# Designing a nanobody against a Cyanobium RiPP precursor

The target is a Nif11-like leader peptide family RiPP precursor from Cyanobium.

Target sequence: MNLDKSWVRLPSSPSGNRPSEFFIAFIKLIEKDEELQSKIKVAEDHEQIIDIAESAGFTFSCLELRTYSSDLSAHYFPWATKGNEFRRNFFKRKE

Starting nanobody, numbered sequentially along the chain: EVQLVESGGGVVQPGGSLRLSCVASRITEPIEIVAWYRQTPGNQRDWLATILLSGSASYADSVKGRFTVSRDNAKNTVYLQMNSLRPEDTALYYCRDVEGDYWGQGTLVTVSS

Structure prediction before any mutation:
């Protein structure tokens, strides 16, 4: 059995934490767009992903991306096959 | 296949306003994600605004506060209200069905005194 790579759809939570409509819409678009997958896969940091998303018509914050990055396990996310050190560095704030 | 037609472009003085329309046809359901872009000669298309079927909207920093996107799903139409127009807003404006990757032909906006 291979690991499940599906994005989990989250209903509204009593805690009030959920992805924005634009974040969800972007993730759904990536699932079926091989060109976007290729761009995401080679991104060097979170800023490049935010820029790719904006060019495609979607906005969301670094905080939102970081918050849900652990749920984004598809092969085309740069951190999906890497350890926690890589992921932490990928989302490291830059001056 | 989806067909998009932009309209409402024209010549306006700085500080003026224009309302663009994007009418969708050859569809059985409203388009889920519609975005507006603009393009100047020799440059890539710049994203401006996106509106979801729910009516939720998002904007590029360059137009936030001046442009408003809205939709009338009964008419299969998406609008871009442009206020406080500047000469640098002069461009060819496109609407796009983001998921289908269909584009309209564009409508020209010229901001000049």
């Amino acid at each position: 059995m291979n690991l499940d790579k599906s994005w989990v759809r989250l209903p509204s939570s009593p805690s009030g934490n959920r992805p924005s409509e634009f974040f969800i819409a972007f993730i759904k678009l990536i699932e079926k767009d091989e060109e976007l997958q290729s761009k995401i896969k080679v991104a060097e940091d979170h800023e490049q992903i935010i820029d790719i998303a904006e060019s495609a018509g979607f906005t969301f914050s670094c905080l939102e991306l970081r918050t849900y990055s652990s749920d984004l396990s598809a092969h085309y996310f740069p951190w999906a096959t890497k350890g926690n050190e890589f992921r932490r560095n990928f989302f490291k704030r830059k001056e | 296949e989806v067909q998009l037609v932009e309209s409402g472009g024209g010549v306006v003085q700085p500080g003026g306003s224009l309302r663009l329309s994007c009418v969708a046809s050859r569809i059985t359901e409203p388009i889920e994600i519609v975005a507006w872009y603009r393009q100047t000669p020799g440059n890539q298309r710049d994203w401006l605004a996106t509106i979801l079927l729910s009516g939720s909207a998002s904007y590029a920093d360059s137009v936030k506060g001046r442009f408003t996107v809205s939709r009338d799903n009964a008419k299969n139409t998406v609008y871009l209200q442009m206020n406080s127009l500047r000469p640098e807003d002069t461009a060819l404006y496109y609407c796009r069905d983001v998921e289908g990757d269909y584009w309209g032909q564009g409508t020209l906006v010229t901001v000049s005194s």

All structures and binding effects here are predictions from scoring computer-modelled interfaces, and none has been measured.

1. The first design is T50L/R96K. In the starting nanobody, our initial baseline, CDR2 residue Thr50 rests against the target's Phe22 and hydrogen-bonds to the backbone of its Gly57, while Arg96 in CDR3 only grazes target Ala56. The pair underperforms in silico. The model cannot place this variant with confidence, so there are no new contacts to read. Leucine has no hydroxyl to keep a side-chain hydrogen bond, which is a plausible cause, though the two substitutions cannot be separated.

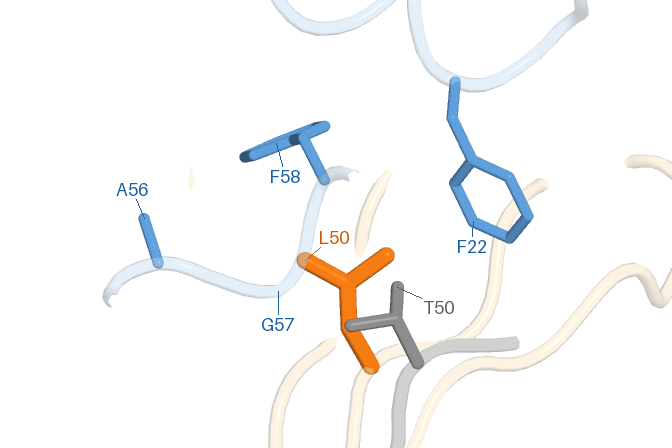
T50L beside target Phe22, Ala56, Gly57 and Phe58, with the old side chain in gray, the new one in orange and the target's residues in blue. In every panel, a dashed line is a polar contact in that particular model; the description keeps to bonds found in a majority of the models.

2. L52S/Y59L changes two CDR2 residues. Leu52 lies against the target's Glu21 and Phe22, whereas Tyr59 makes no consistent contact with the target. Predicted binding is weaker, and no reliable binding geometry emerges. A small, polar serine would cover much less of the Phe22 ring than leucine does, although replacing Tyr59 could also disturb the nanobody itself.

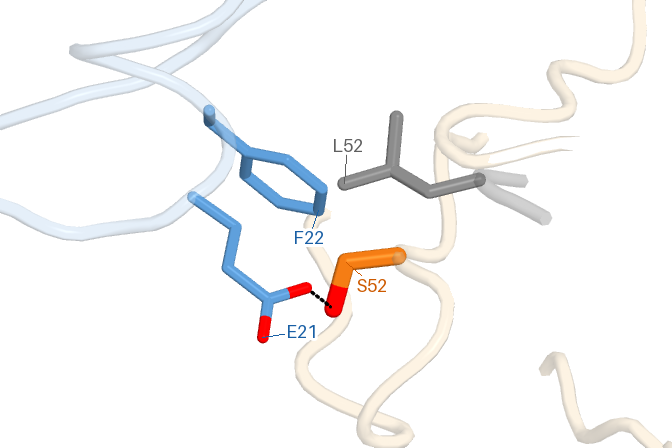
L52S with target Glu21 and Phe22.

3. I33L swaps one isomer for another in CDR1, where Ile33 sits against the target's Phe58. The predicted effect is negative. Without a trustworthy model of the complex the reason is a guess, but leucine branches one carbon farther from the backbone than isoleucine, and that extra width near the tip may fit poorly beside Phe58.

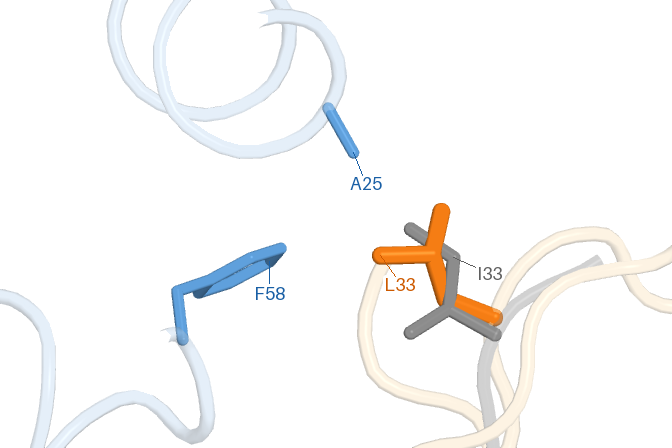
I33L with target Ala25 and Phe58.

4. The target's Phe58 also touches Val98 in CDR3, and V98Y puts an aromatic ring at that position. This is predicted to destabilize the complex, and the variant's placement is uncertain. Two aromatic rings can pair well when they have room, but a space that suits valine may be too tight for tyrosine.

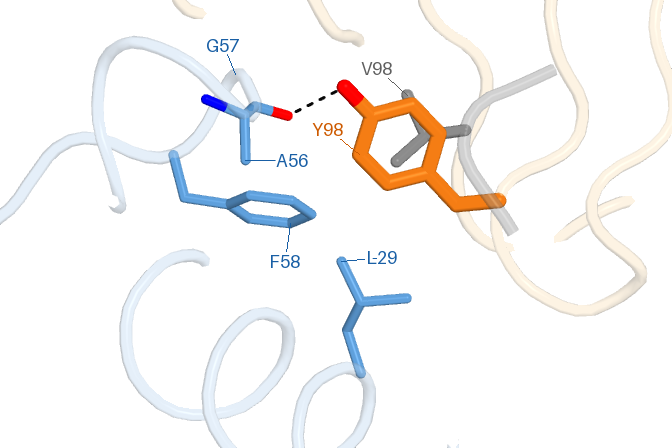
V98Y with target Leu29, Ala56, Gly57 and Phe58.

5. I33V removes a single methyl group from the CDR1 isoleucine that meets target Phe58. The design outperforms the baseline in silico by a wide margin. Val33 still touches Phe58, so the contacts alone do not explain the gain. Together with the leucine result, it suggests a snug spot that favors a short side chain branched close to the backbone. Val33 becomes part of the baseline.

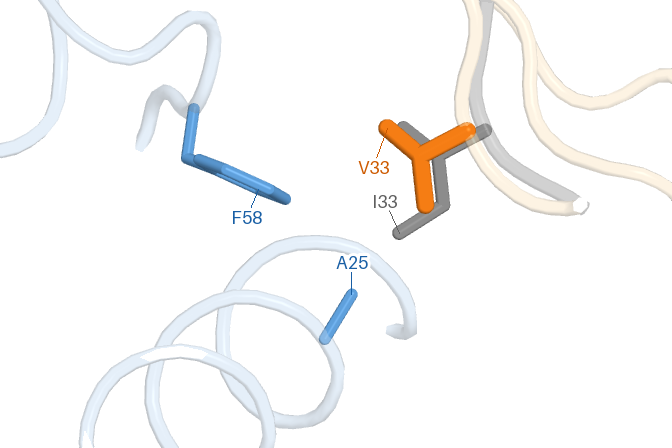
I33V with target Ala25 and Phe58.

6. V98A trims the CDR3 valine that lies against target Phe58 down to a methyl side chain. Predicted binding is much weaker. Ala98 no longer reaches Phe58 and only brushes the target's Leu29 and Ala56, probably leaving a gap in the hydrophobic contact. Since tyrosine also fared poorly, position 98 appears to need a medium-sized side chain.

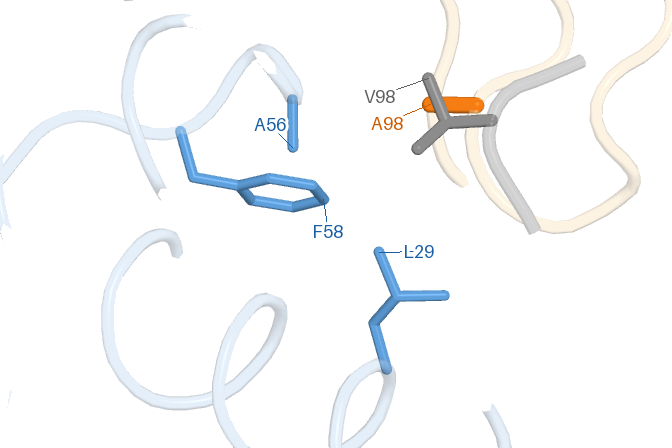
V98A with target Leu29, Ala56 and Phe58.

7. L52Y/S56R enlarges two CDR2 side chains. Leu52 contacts the target's Glu21 and Phe22, and Ser56 hydrogen-bonds to Glu21 while also touching Phe22. The predicted effect is strongly negative, and the model finds no convincing way to seat the nanobody. Arginine could in principle form a salt bridge with Glu21, but two bulky residues may overcrowd this part of the target's helix. This design alone cannot say which is responsible.

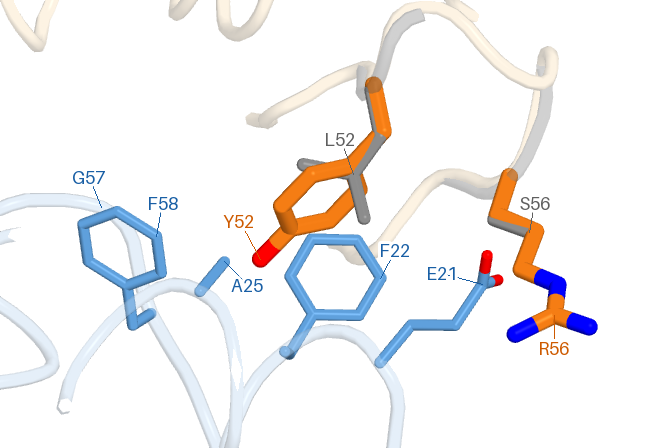
L52Y/S56R laid onto the earlier design's pose, with target Glu21, Phe22, Ala25, Gly57 and Phe58.

8. R96V replaces the long, positively charged CDR3 arginine, which has only a glancing contact with target Ala56. Predicted binding is essentially unchanged. Val96 makes no lasting contact with the target, so the arginine's charge and reach seem to add little to the interface. The baseline keeps Arg96.

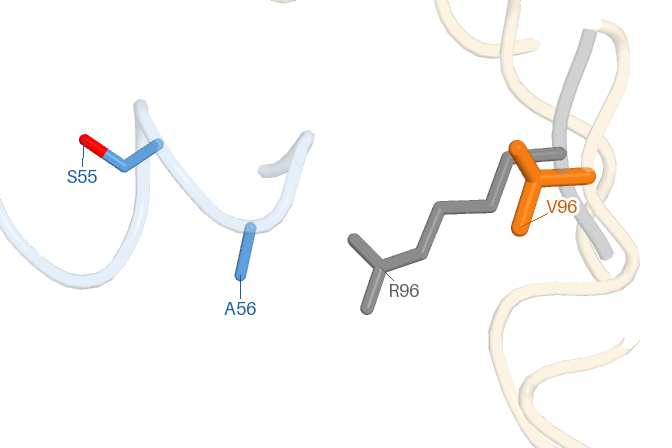
R96V with target Ser55 and Ala56.

9. E99Y exchanges a charge for a ring in CDR3. In the baseline, Glu99 forms a salt bridge with the target's Lys32 and touches its Leu29. The substitution is predicted to stabilize the complex. Tyr99 lies along target Lys28, Leu29 and Lys32 and hydrogen-bonds to the backbone of Ala25. Lysines have long hydrocarbon stems that a ring can cover, and this broader contact plus the hydrogen bond probably outweighs a salt bridge exposed to water. Tyr99 is carried forward alongside Val33.

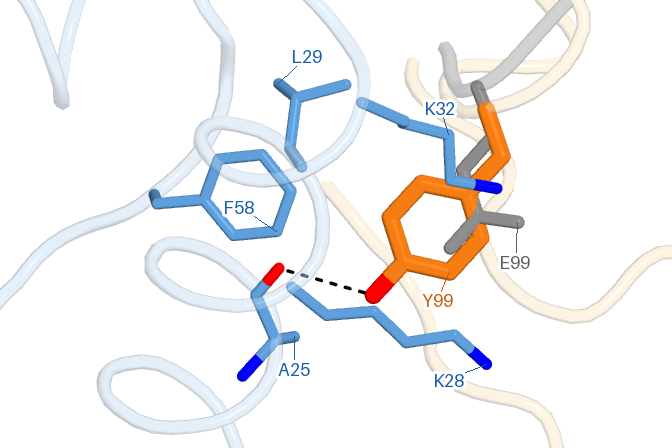
E99Y with target Ala25, Lys28, Leu29, Lys32 and Phe58.

10. Next comes S58L/V98I. The nanobody's Ser58, in CDR2, touches target Phe22 and hydrogen-bonds to target Thr59, while Val98 now contacts both Leu29 and Phe58 on the target. The design performs about as well as the baseline in silico. Leu58 meets the target's Phe22, Phe58 and Thr59 but gives up the hydrogen bond, and Ile98 keeps valine's partners. Nearby, the nanobody's Thr50 loses its contact with Phe22. The gains and losses may simply cancel, and neither substitution is kept.

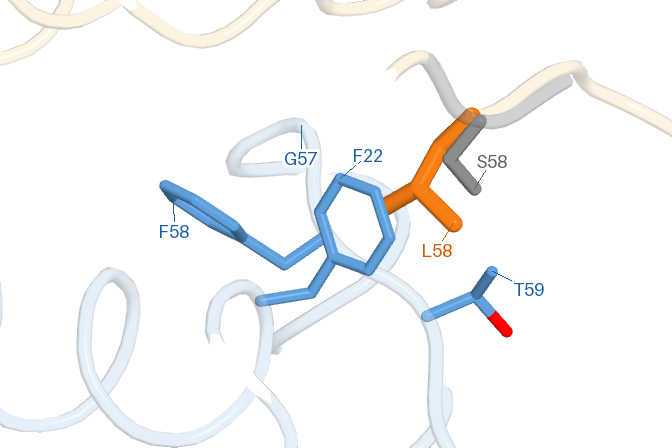
S58L with target Phe22, Gly57, Phe58 and Thr59.

11. L52I moves the branch point of the CDR2 leucine that rests on the target's Glu21 and Phe22. It underperforms badly in silico. Ile52 touches the same residues, but the hydrogen bond between the nanobody's Ser58 and the target's Thr59 disappears. Branching next to the backbone may shift how CDR2 sits, with consequences several residues away. Matching leucine's size and hydrophobicity is apparently not enough here.

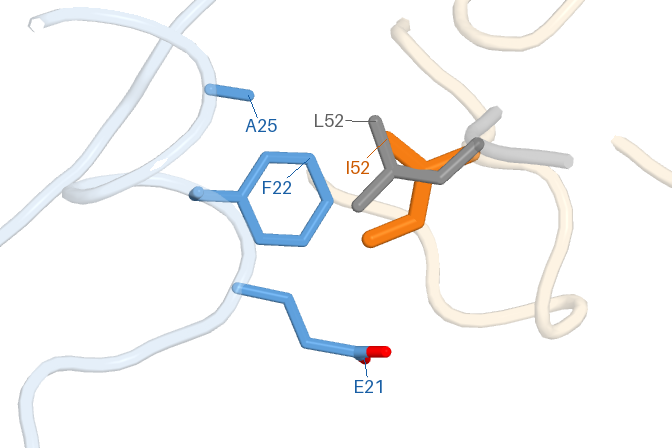
L52I with target Glu21, Phe22 and Ala25.

12. S58Y puts a large aromatic residue in place of the CDR2 serine that contacts target Phe22 and hydrogen-bonds to Thr59. Predicted binding is weaker. Tyr58 touches both residues, but the hydrogen bond is gone and the nanobody's Ser56 no longer contacts Phe22. Tyrosine's hydroxyl lies much farther out than serine's, and the ring likely offers too little in return for what it displaces. The leucine design also lost this bond without a net penalty, so the bond is probably only part of the explanation.

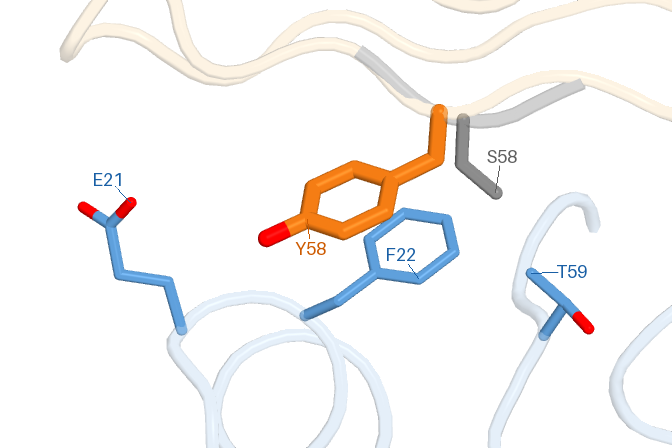
S58Y with target Glu21, Phe22 and Thr59.

13. R96T puts a small polar residue in place of the CDR3 arginine that skims target Ala56. The predicted effect is neutral. Like valine before it, Thr96 has no persistent partner on the target, which supports the view that this position is peripheral to the interface. Arg96 stays.

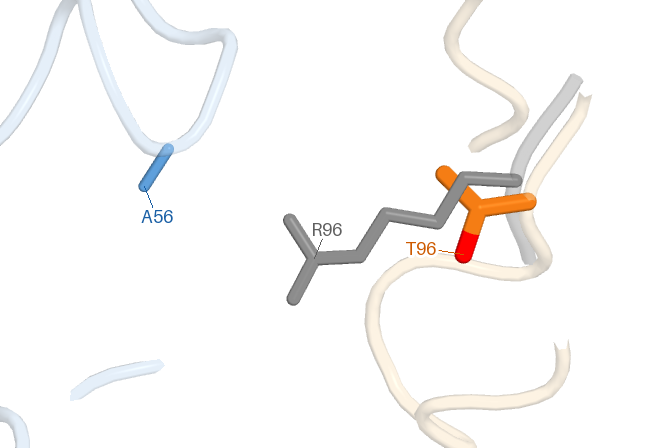
R96T with target Ala56.

14. L52Y now appears on its own, replacing the leucine that contacts target Glu21 and Phe22 while leaving Ser56 in place. It is predicted to destabilize the complex severely, and again no dependable arrangement of the two proteins is found. Tyrosine is therefore enough to cause a large predicted loss without the arginine of design 7. Given the isoleucine result as well, this site seems to select for leucine's particular shape.

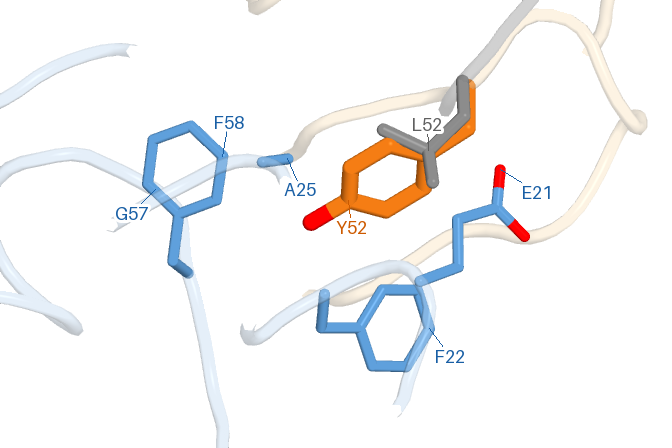
L52Y with target Glu21, Phe22, Ala25, Gly57 and Phe58.

15. S56N/Y99W alters both CDR2 and CDR3. Ser56 hydrogen-bonds to target Glu21 and touches Phe22, while Tyr99 bonds to the Ala25 backbone and lies against Lys28, Leu29 and Lys32. Predicted binding is far weaker. Asn56 keeps the bond to Glu21 but loses Phe22. Trp99 contacts Ala25, Lys28 and Leu29, yet misses Lys32 and makes no backbone hydrogen bond. A salt bridge between the nanobody's Glu32 and the target's Lys28 also disappears. The larger ring may disrupt the fit along this helix, but the asparagine could share the blame.

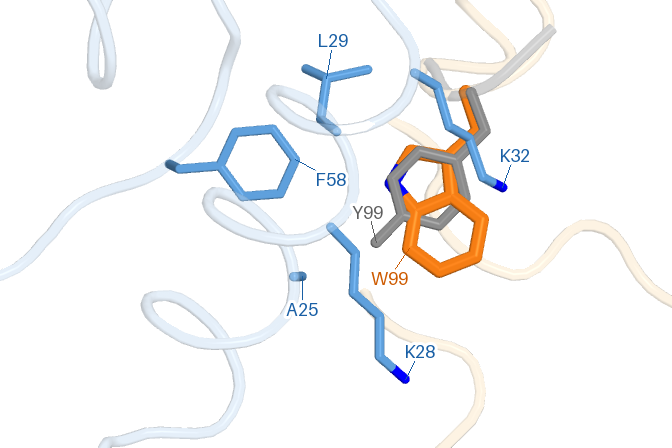
Y99W with target Ala25, Lys28, Leu29, Lys32 and Phe58.

16. A57T/D101N pairs a substitution in CDR2 with one in CDR3. Ala57 makes only marginal contact with target Phe22, and Asp101 has no regular contact with the target. This design outperforms the baseline in silico. The contacts do not show why: Thr57 still only skims Phe22, Asn101 remains off the interface, and the nanobody's Ser56 even loses its contact with Phe22. A change in loop shape or the removal of a negative charge might help, but neither substitution can be credited alone. Both join the baseline.

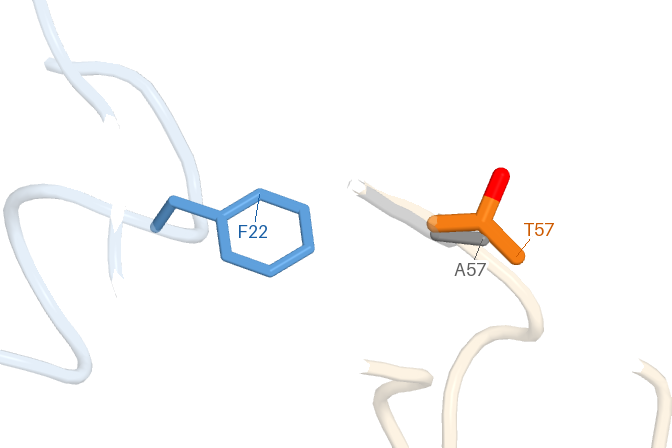
A57T with target Phe22.

17. S56V/S58T replaces two CDR2 serines with branched residues. In the current baseline, Ser56 hydrogen-bonds to target Glu21, and Ser58 touches Phe22 and hydrogen-bonds to Thr59. Predicted binding stays about the same. Val56 trades the Glu21 bond for contact with Phe22, while Thr58 preserves serine's interactions and adds some packing against Thr59. The extra nonpolar contact may offset the lost bond. The baseline retains both serines.

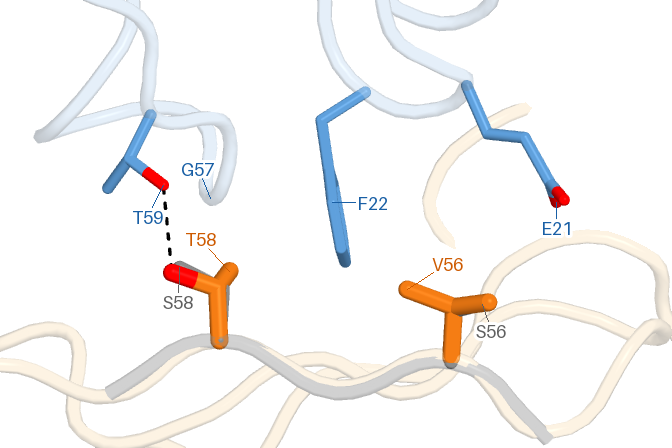
S56V/S58T with target Glu21, Phe22, Gly57 and Thr59.

18. S54G/R96G removes two side chains. Ser54 in CDR2 hydrogen-bonds to target Glu21, and Arg96 in CDR3 just reaches target Ala56. The predicted effect is negative. Neither glycine holds a contact with the target. Because position 96 tolerated valine and threonine, the lost Glu21 bond is the more obvious suspect, although glycine's flexibility could be costly at either site.

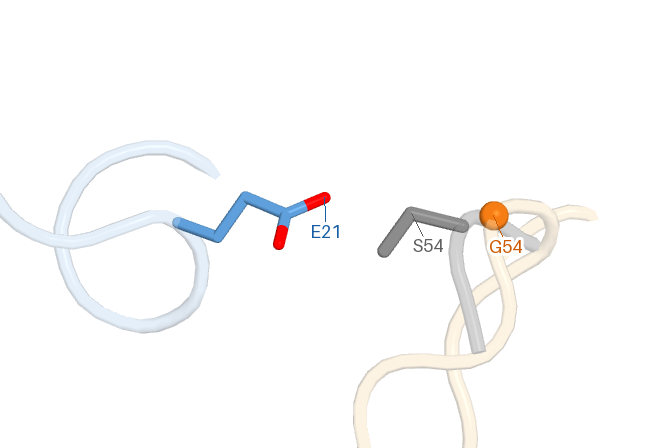
S54G with target Glu21.

The best design overall is number 16, which carries I33V/A57T/E99Y/D101N relative to the starting nanobody. Its predicted binding is much stronger than at the start, and its interface is modelled with confidence.

Final sequence: EVQLVESGGGVVQPGGSLRLSCVASRITEPIEVVAWYRQTPGNQRDWLATILLSGSTSYADSVKGRFTVSRDNAKNTVYLQMNSLRPEDTALYYCRDVYGNYWGQGTLVTVSS

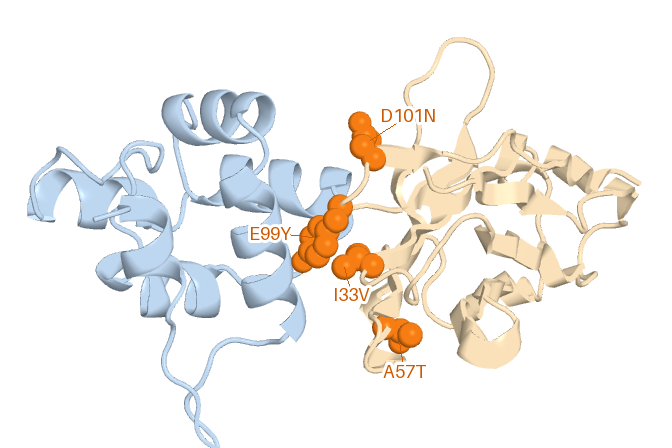
The whole final complex, with the target in pale blue, the nanobody in pale orange and the side chains that differ from the start as orange spheres.

The predictions favor a binder that fits closely around two of the target's aromatic residues, Phe58 and Phe22. Against Phe58, they prefer compact, branched hydrophobic side chains, with valine at nanobody positions 33 and 98. Isoleucine at 98 is tolerated in the one pairing tried. Against Phe22 and neighboring Glu21, they favor leucine at 52, surrounded by small hydroxyl-bearing residues: Ser54 and Ser56 bond to target Glu21, Thr50 to the backbone of target Gly57, and Ser58 to target Thr59. Positions 56 and 58 show some latitude.

Farther along the target's helix, the preferred residue is tyrosine at nanobody position 99, which covers Lys28 and Leu29 and bonds to the Ala25 backbone, while the nanobody's Glu32 pairs with Lys28. The framework contributes too, though it was never varied: Tyr37 bonds to the backbone of target Ser55, and Trp47 lies against target Glu54, Gly57 and Thr59. Position 96 appears to matter little for contact, and Thr57 and Asn101 are favored as a pair for reasons that remain unclear.

The predictions argue against tyrosine at 52, 58 or 98, alanine at 98, leucine at 33 and isoleucine at 52. Leucine at 50, serine at 52, glycine at 54 and tryptophan at 99 also deserve caution, though each was tried only alongside another substitution. On this target, the exact shape of a side chain seems to count for more than added bulk.